# Shaping a nanobody for a phage baseplate plug protein

A lysine sat near the start of the target chain, in a strand whose backbone was available for hydrogen bonding. That target was a phage baseplate plug family protein from Arcobacteraceae, possibly a single domain of it, and our binder was a nanobody. Every structure and binding effect here was computed rather than measured, and may be mistaken.

Target sequence: MIKIPIEADPNQSFPVPFENDLIYISLKYKFSGWYMDIKYGDKARNGIRLCSRVLLLKGLNLPFEIIIDDKGLELDPFSLNCFSDGLFDFNIFEREDMEDIRGYDVR

Starting nanobody: QVQLVESGGGLVQPGGSLRLSCAASGFTSSINGMAWFRQAPGKEREGVSWLLVSSSGTTYVDSVKDRFTISRHNANNTVYLQMNMLKPEDTAIYYCAAISGNYYSTREDYFDYWGQGTQVTVSS

Folding the sequences together gives this model.
Amino acid sequence: MIKIPIEADPNQSFPVPFENDLIYISLKYKFSGWYMDIKYGDKARNGIRLCSRVLLLKGLNLPFEIIIDDKGLELDPFSLNCFSDGLFDFNIFEREDMEDIRGYDVR
Amino acid sequence: QVQLVESGGGLVQPGGSLRLSCAASGFTSSINGMAWFRQAPGKEREGVSWLLVSSSGTTYVDSVKDRFTISRHNANNTVYLQMNMLKPEDTAIYYCAAISGNYYSTREDYFDYWGQGTQVTVSS
């Protein structure tokens, strides 16, 4: 499980290296929510609303998954600063790390 | 005590190759992010190459892409930077760096551990 620090910037993009390619992540804050576009190889998904404790990449058959940890708040990310203030964690799980995913209360 | 020790720097002609090594020791927790940074005379330090250990993923600044290769040898906990087709603008002090814990970032300010640096000079 790898934690990605998320800045209080309403429009940001960054690569995360994974195996022989890059995970391209674009994040936008709008309408009191965070939204993600993601690309890896020939697979992409756009406009993913960041909701806590869900498999955000379900159905893409990627070798990794992204889960937002709400740290018991029972909220979805709700403000520009909520990640940088430490209220939520943005976590990337390799699917071979299924034990880490089982430690989360996934909706 | 955590230590990162670079080696393999030196003087090389344009078009030549060097292999830098970074030996890591004294870590009590897993290291997920390792990187090479460089600082040329009179310039700010810049990232060169990044390794995410858990995924074996690598990334590079555009100016070194297809010329430099970052790699890791698990048996001796060493990270390498293979530098090919070296240019005078690659002249710099090269630093090995590591992130504490399970974080990944390319930003310099997330790197907690730094080596002393090794000089690479590319000159005819």

Numbering ran sequentially along each chain, with no antibody scheme. In the starting model, the binder's CDR3 lay along the target's Lys3, Pro5 and Glu7, with the binder's Arg107 forming a salt bridge to Glu7. CDR2 reached the target's Pro17 and Phe18. Each mutant was compared with the baseline, the best design up to that point.

## Y110P

Y110P, in CDR3, underperformed in silico. The binder's Tyr110 had rested on the target's Pro5 and hydrogen-bonded to Glu7. Proline cannot donate that bond and constrains the backbone, which may explain why the mutant had no reliable pose.

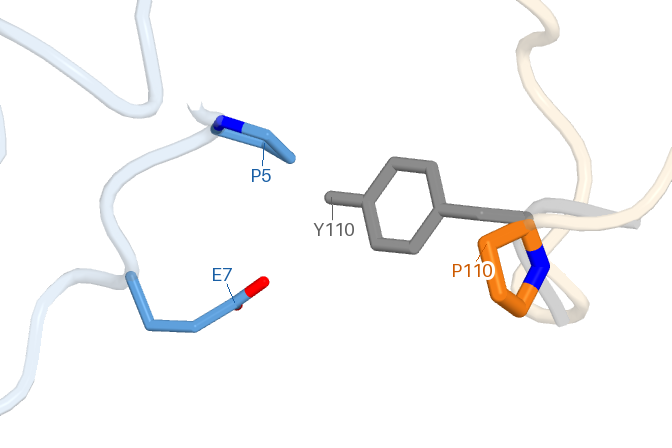
Y110P overlaid on the baseline pose, with the old side chain gray, the new one orange and the target's Pro5 and Glu7 blue. These views use one predicted model apiece and draw its polar contacts as dashes; the text counts only contacts that most of the models share.

## L52I and G57A

With L52I and G57A in CDR2, predicted binding was weaker. The binder's Leu52 had grazed the target's Ile2, Val16 and Pro17, while its Gly57 brushed Pro17 and Glu19. The mutant's placement was uncertain, and such faint contacts did not explain why.

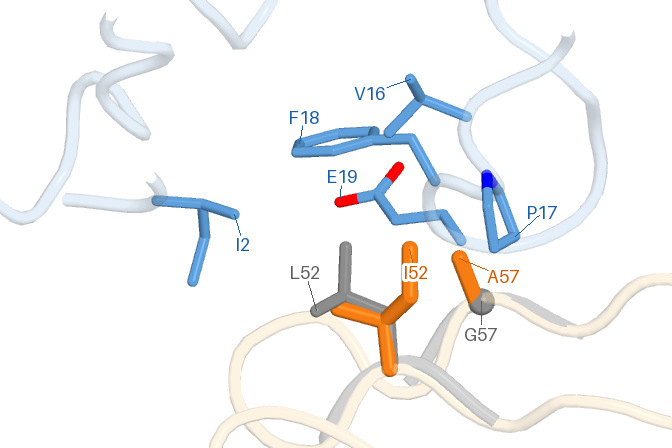
L52I and G57A overlaid on the baseline pose, near the target's Ile2, Val16, Pro17 and Glu19.

## S56G and G57T

Pairing S56G with G57T gave a predicted loss and no dependable pose. The binder's Ser56 had lacked a steady partner. Threonine, like alanine before it, replaced the flexible Gly57, so this CDR2 turn may have needed glycine there, though neither mutant isolated that change.

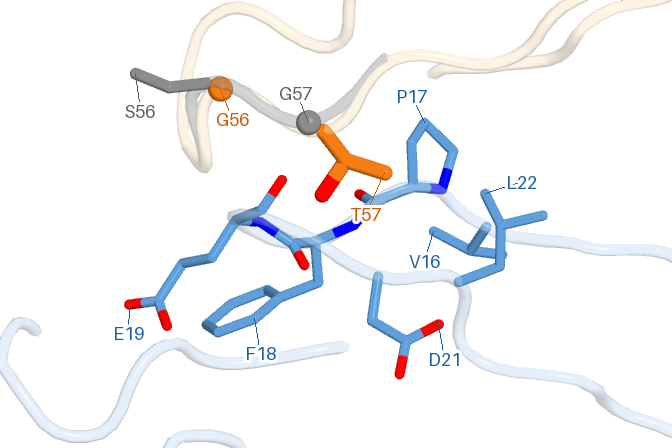
S56G and G57T overlaid on the baseline pose, near the target's Pro17, Phe18 and Glu19.

## N102Y

N102Y, in CDR3, was inferior by the score. The binder's Asn102 had made a backbone-to-backbone hydrogen bond with the target's Lys3. Tyrosine has the same backbone atoms, yet no clear pose emerged, so perhaps its ring disturbed the pairing.

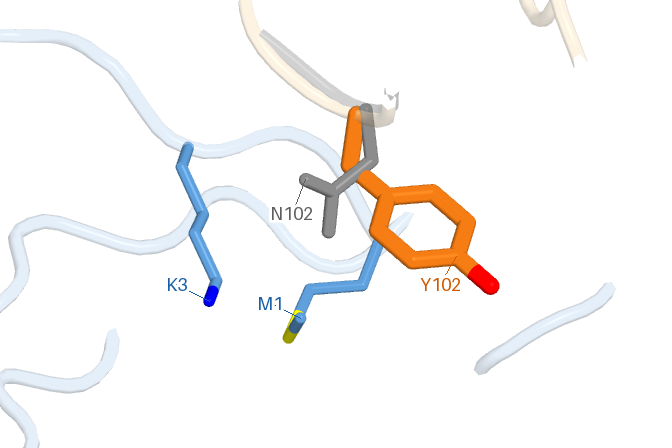
N102Y beside the target's Met1 and Lys3.

## Y104D

The CDR3 mutation Y104D was predicted to diminish binding. The binder's Tyr104 had bonded backbone to backbone with the target's Lys3 while its ring covered Ile4, Val16 and Pro17. A short, charged aspartate probably suited that nonpolar patch poorly, and the complex became uncertain.

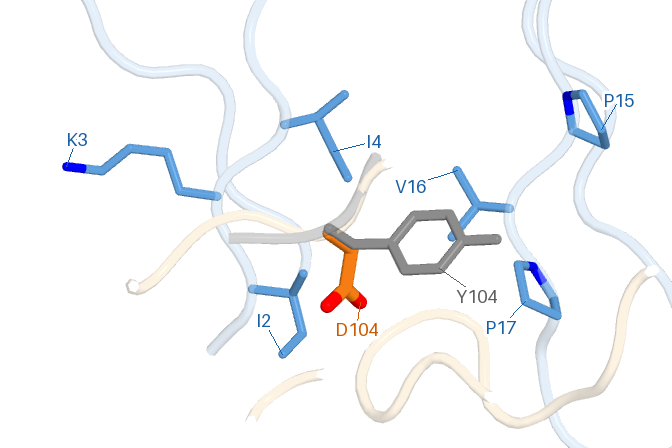
Y104D overlaid on the baseline pose, facing the target's Ile4, Val16 and Pro17.

## Y103W and S105N

Together, Y103W and S105N underperformed in silico. In CDR3, Tyr103 had lain against the target's Lys3 and hydrogen-bonded to it, while Ser105 skimmed the target's Pro5. Both replacements were bulkier, and tryptophan lacks the hydroxyl, but without a trustworthy pose neither could be singled out.

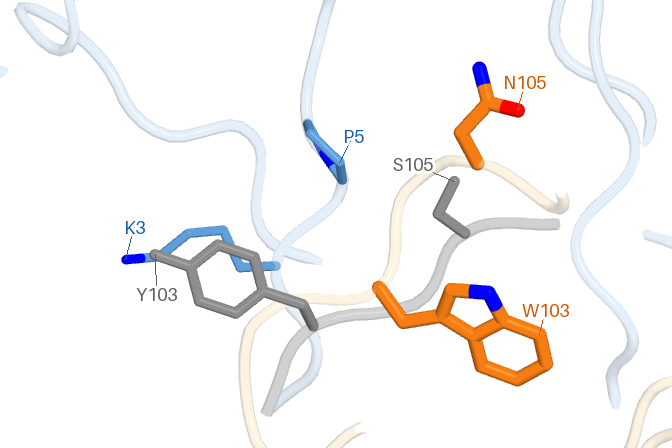
Y103W and S105N overlaid on the baseline pose, beside the target's Lys3 and Pro5.

## Y104H

Predicted binding was weaker with Y104H, and the model found no convincing arrangement. Histidine kept a ring, but one that was smaller and more polar, and probably a poorer cover for the target's Ile4, Val16 and Pro17.

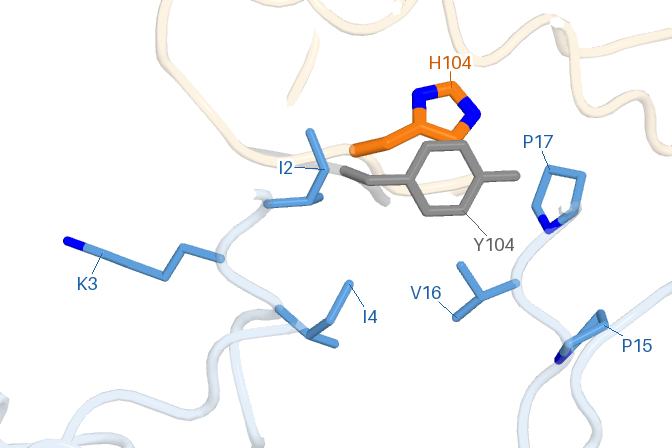
Y104H overlaid on the baseline pose, facing the target's Ile4, Val16 and Pro17.

## Y104L

Y104L brought a predicted loss and an unreliable pose. Leucine is nonpolar, so hydrophobicity alone seemed insufficient. Taken together, the substitutions suggested that this target patch preferred tyrosine's broad, flat ring.

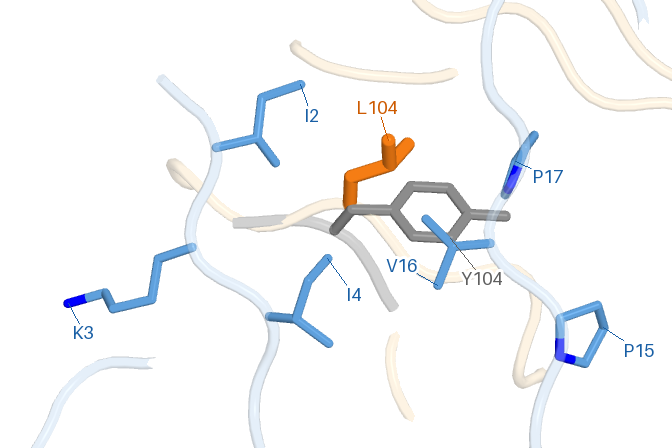
Y104L near the target's Ile4, Val16 and Pro17.

## N102V and Y104L

The combination of N102V and Y104L was inferior by the score. It altered both binder residues that had paired with the backbone of the target's Lys3, and docking was doubtful. Since Y104L had already lost alone, we learned little about valine.

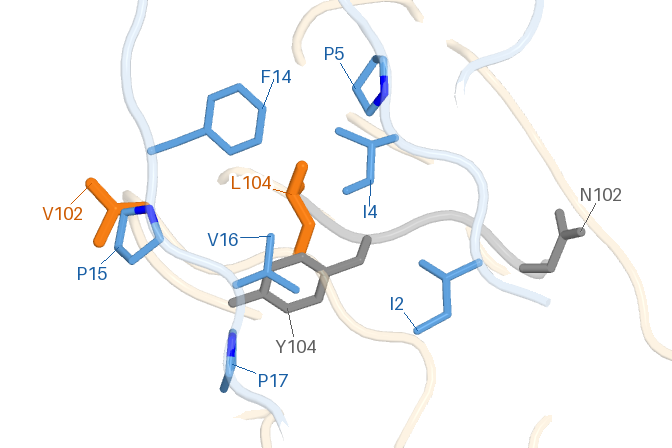
N102V and Y104L near the target's Ile2, Ile4, Val16 and Pro17.

## L52T and S105D

L52T with S105D was predicted to diminish binding. Threonine offered less nonpolar surface toward the target's Ile2, Val16 and Pro17, and aspartate brought a charge near its Pro5. Either might have unsettled the pose, although both original contacts had been light.

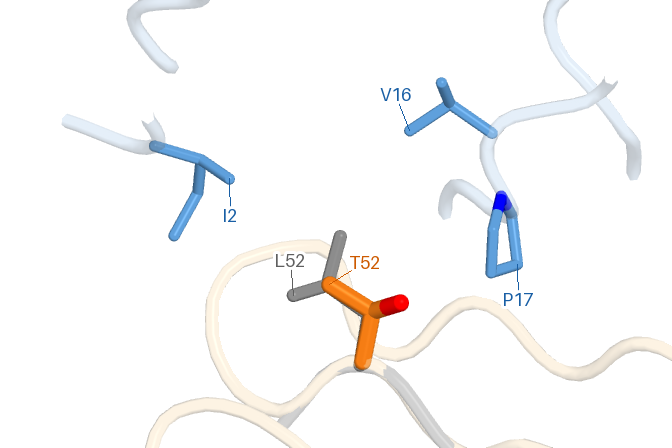
L52T overlaid on the baseline pose, near the target's Ile2, Val16 and Pro17.

## S56G and Y110R

S56G with Y110R outperformed the baseline in silico by a wide margin. The binder's Arg110 still rested on the target's Pro5, but formed a salt bridge with Glu7 where tyrosine had made a hydrogen bond. The binder's Asn102 also gained a hydrogen bond to the target's Met1 backbone, while Gly56, like the serine, had no steady contact. Charge pairing was a plausible cause, though the mutations were not separated. Both entered the baseline.

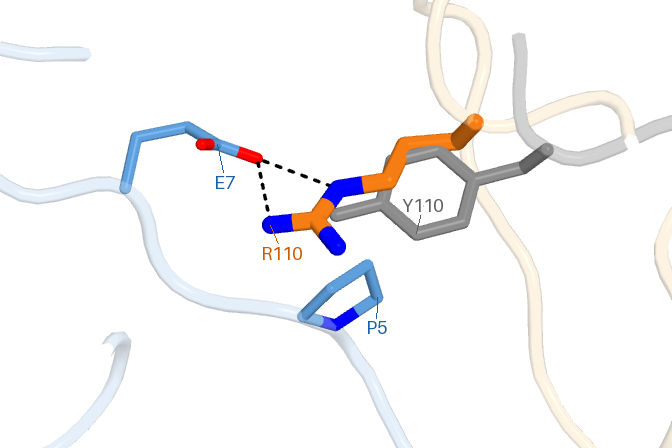
Y110R beside the target's Pro5 and Glu7.

## D109S

D109S, in CDR3, gave a predicted gain and was carried forward. The binder's Asp109 had made no lasting contact, and serine only brushed the target's Glu7. Removing a negative charge near that glutamate may have eased repulsion.

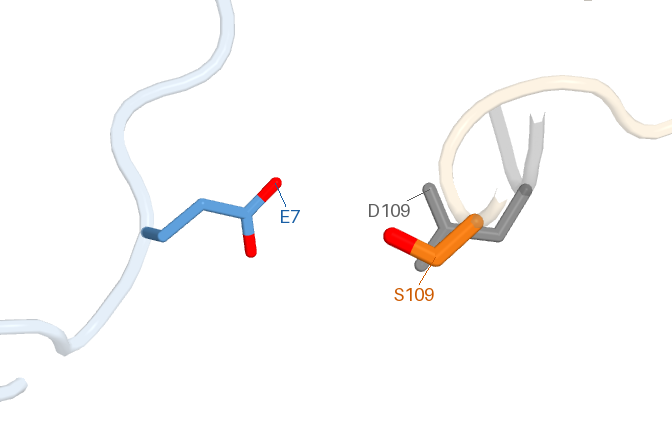
D109S near the target's Glu7.

## L52M

Predicted binding was far weaker with L52M. In this baseline, the binder's Leu52 nestled against the target's Ile2 and Pro17. Methionine touched the same residues, so the contacts left the drop unexplained.

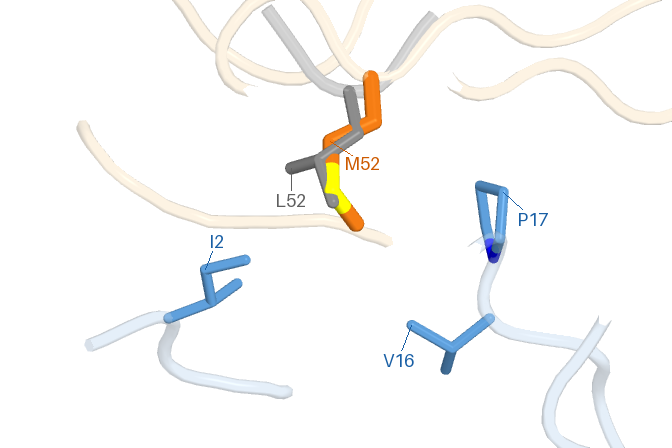
L52M beside the target's Ile2, Val16 and Pro17.

## N32Y

N32Y, in CDR1, caused a large predicted loss. The binder's Asn32 had grazed the target's Ile2, whereas tyrosine found no steady partner. The binder's Leu52 also lost Ile2, and its Asn102 lost the hydrogen bonds to the target's Met1 and Lys3. The ring may have displaced the start of the target chain.

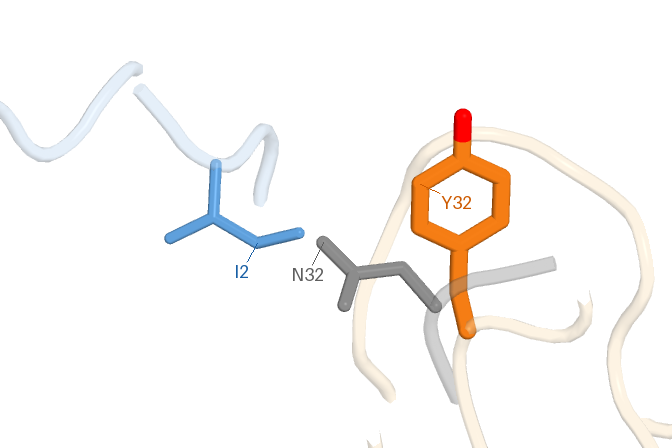
N32Y near the target's Ile2.

## N102W

N102W underperformed badly in silico, with no credible pose. The binder's Asn102 had hydrogen-bonded to the backbone of both Met1 and Lys3 on the target. As with tyrosine here, a large ring probably fitted poorly beside the strand.

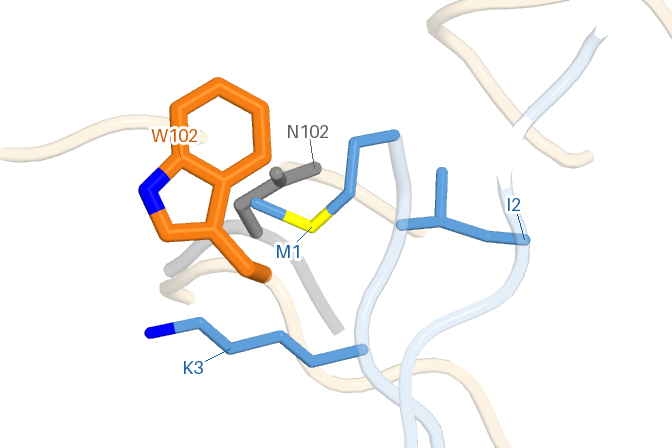
N102W overlaid on the baseline pose, beside the target's Met1, Ile2 and Lys3.

## S55A

S55A, in CDR2, was predicted to boost binding and joined the baseline. The binder's Ser55 had by then drifted from its starting contacts and merely skimmed the target's Glu94. Alanine settled against the target's Phe18 and made a backbone-to-backbone hydrogen bond with Glu19.

The binder's Ser54 gained a hydrogen bond to Glu94 and its Thr59 met Pro17, although Asn102 let go of Met1. A small nonpolar side chain apparently helped seat the loop.

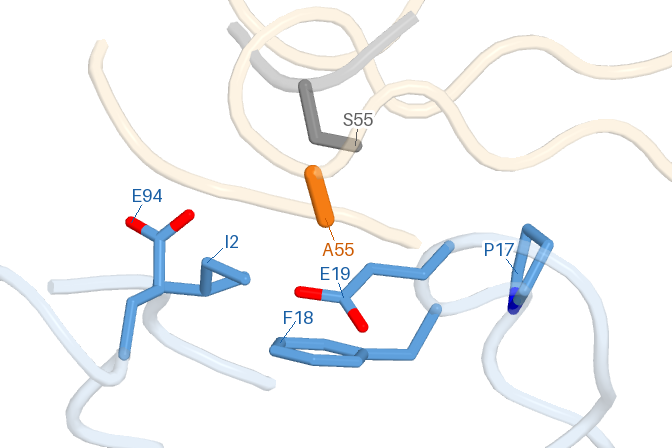
S55A near the target's Pro17, Phe18, Glu19 and Glu94.

## L52I and R110Y

Combining L52I with R110Y was far inferior by the score, and the pose became uncertain. Isoleucine changed the shape presented to the target's Ile2 and Pro17, while tyrosine removed the charge that had paired with its Glu7. Either or both could have mattered.

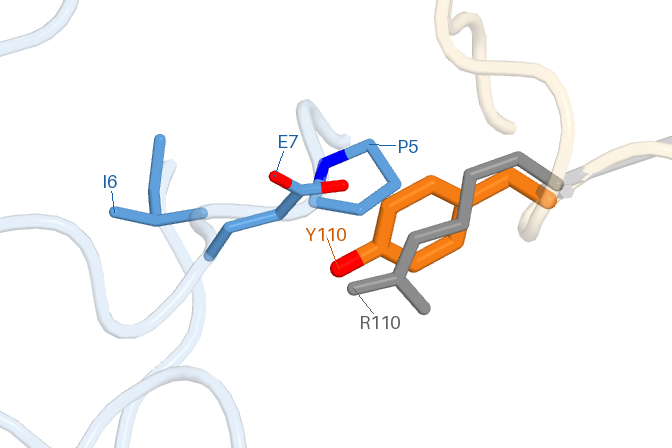
R110Y beside the target's Pro5, Ile6 and Glu7.

## S54R

S54R, in CDR2, left predicted binding much weaker. Arginine replaced serine's hydrogen bond to the target's Glu94 with packing on that residue and salt bridges to Glu94 and Asp97. However, the binder lost Ala55's bond to Glu19, Thr59's contact with Pro17 and Arg107's salt bridge to Glu7. Accommodating the long side chain probably shifted the whole interface.

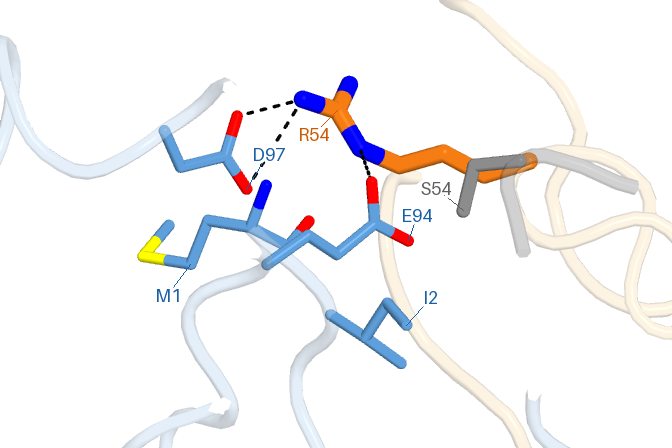
S54R beside the target's Glu94 and Asp97.

## N32Q

N32Q left predicted binding essentially unchanged. Glutamine leaned on the target's Ile2, where asparagine had only brushed Met1 and Ile2. The binder's Asn102 regained its bond to Met1 and packed against Lys3. These additions brought no clear benefit, so the baseline kept Asn32.

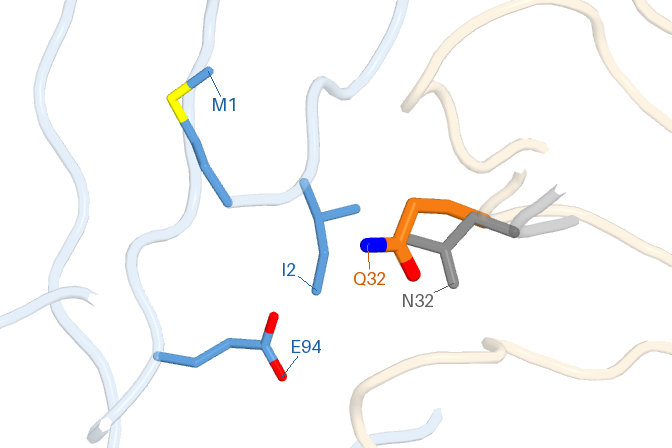
N32Q near the target's Met1, Ile2 and Glu94.

## What this target wanted

The best design carried S55A, S56G, D109S and Y110R. It far outperformed the start in silico, with a confidently modelled interface.

Final nanobody: QVQLVESGGGLVQPGGSLRLSCAASGFTSSINGMAWFRQAPGKEREGVSWLLVSAGGTTYVDSVKDRFTISRHNANNTVYLQMNMLKPEDTAIYYCAAISGNYYSTRESRFDYWGQGTQVTVSS

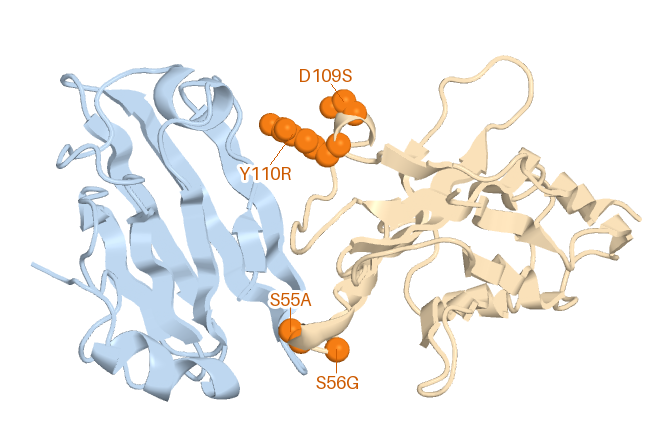
The final complex, with the target pale blue, the binder pale orange and the mutated side chains as orange spheres.

In CDR3, the predictions favored backbone pairing with the target's Lys3 through Asn102 and Tyr104, with Tyr104's broad ring covering the target's Ile4, Val16 and Pro17. The binder's Tyr103 and Ser105 added packing on the target's Pro5. Around the target's Glu7, they favored positive charge from Arg107 and Arg110, with a neutral serine at binder position 109.

In CDR2, they favored leucine at 52 against the target's Ile2 and Pro17, a small hydrogen-bonding residue at 54 for its Glu94, and alanine at 55 against its Phe18, with Thr59 supporting the Pro17 contact.

The predictions argued against large rings at binder positions 32 and 102, proline at 110, and smaller side chains at 104. They also cautioned against adding a salt bridge, as at 54, when it came at the expense of established contacts.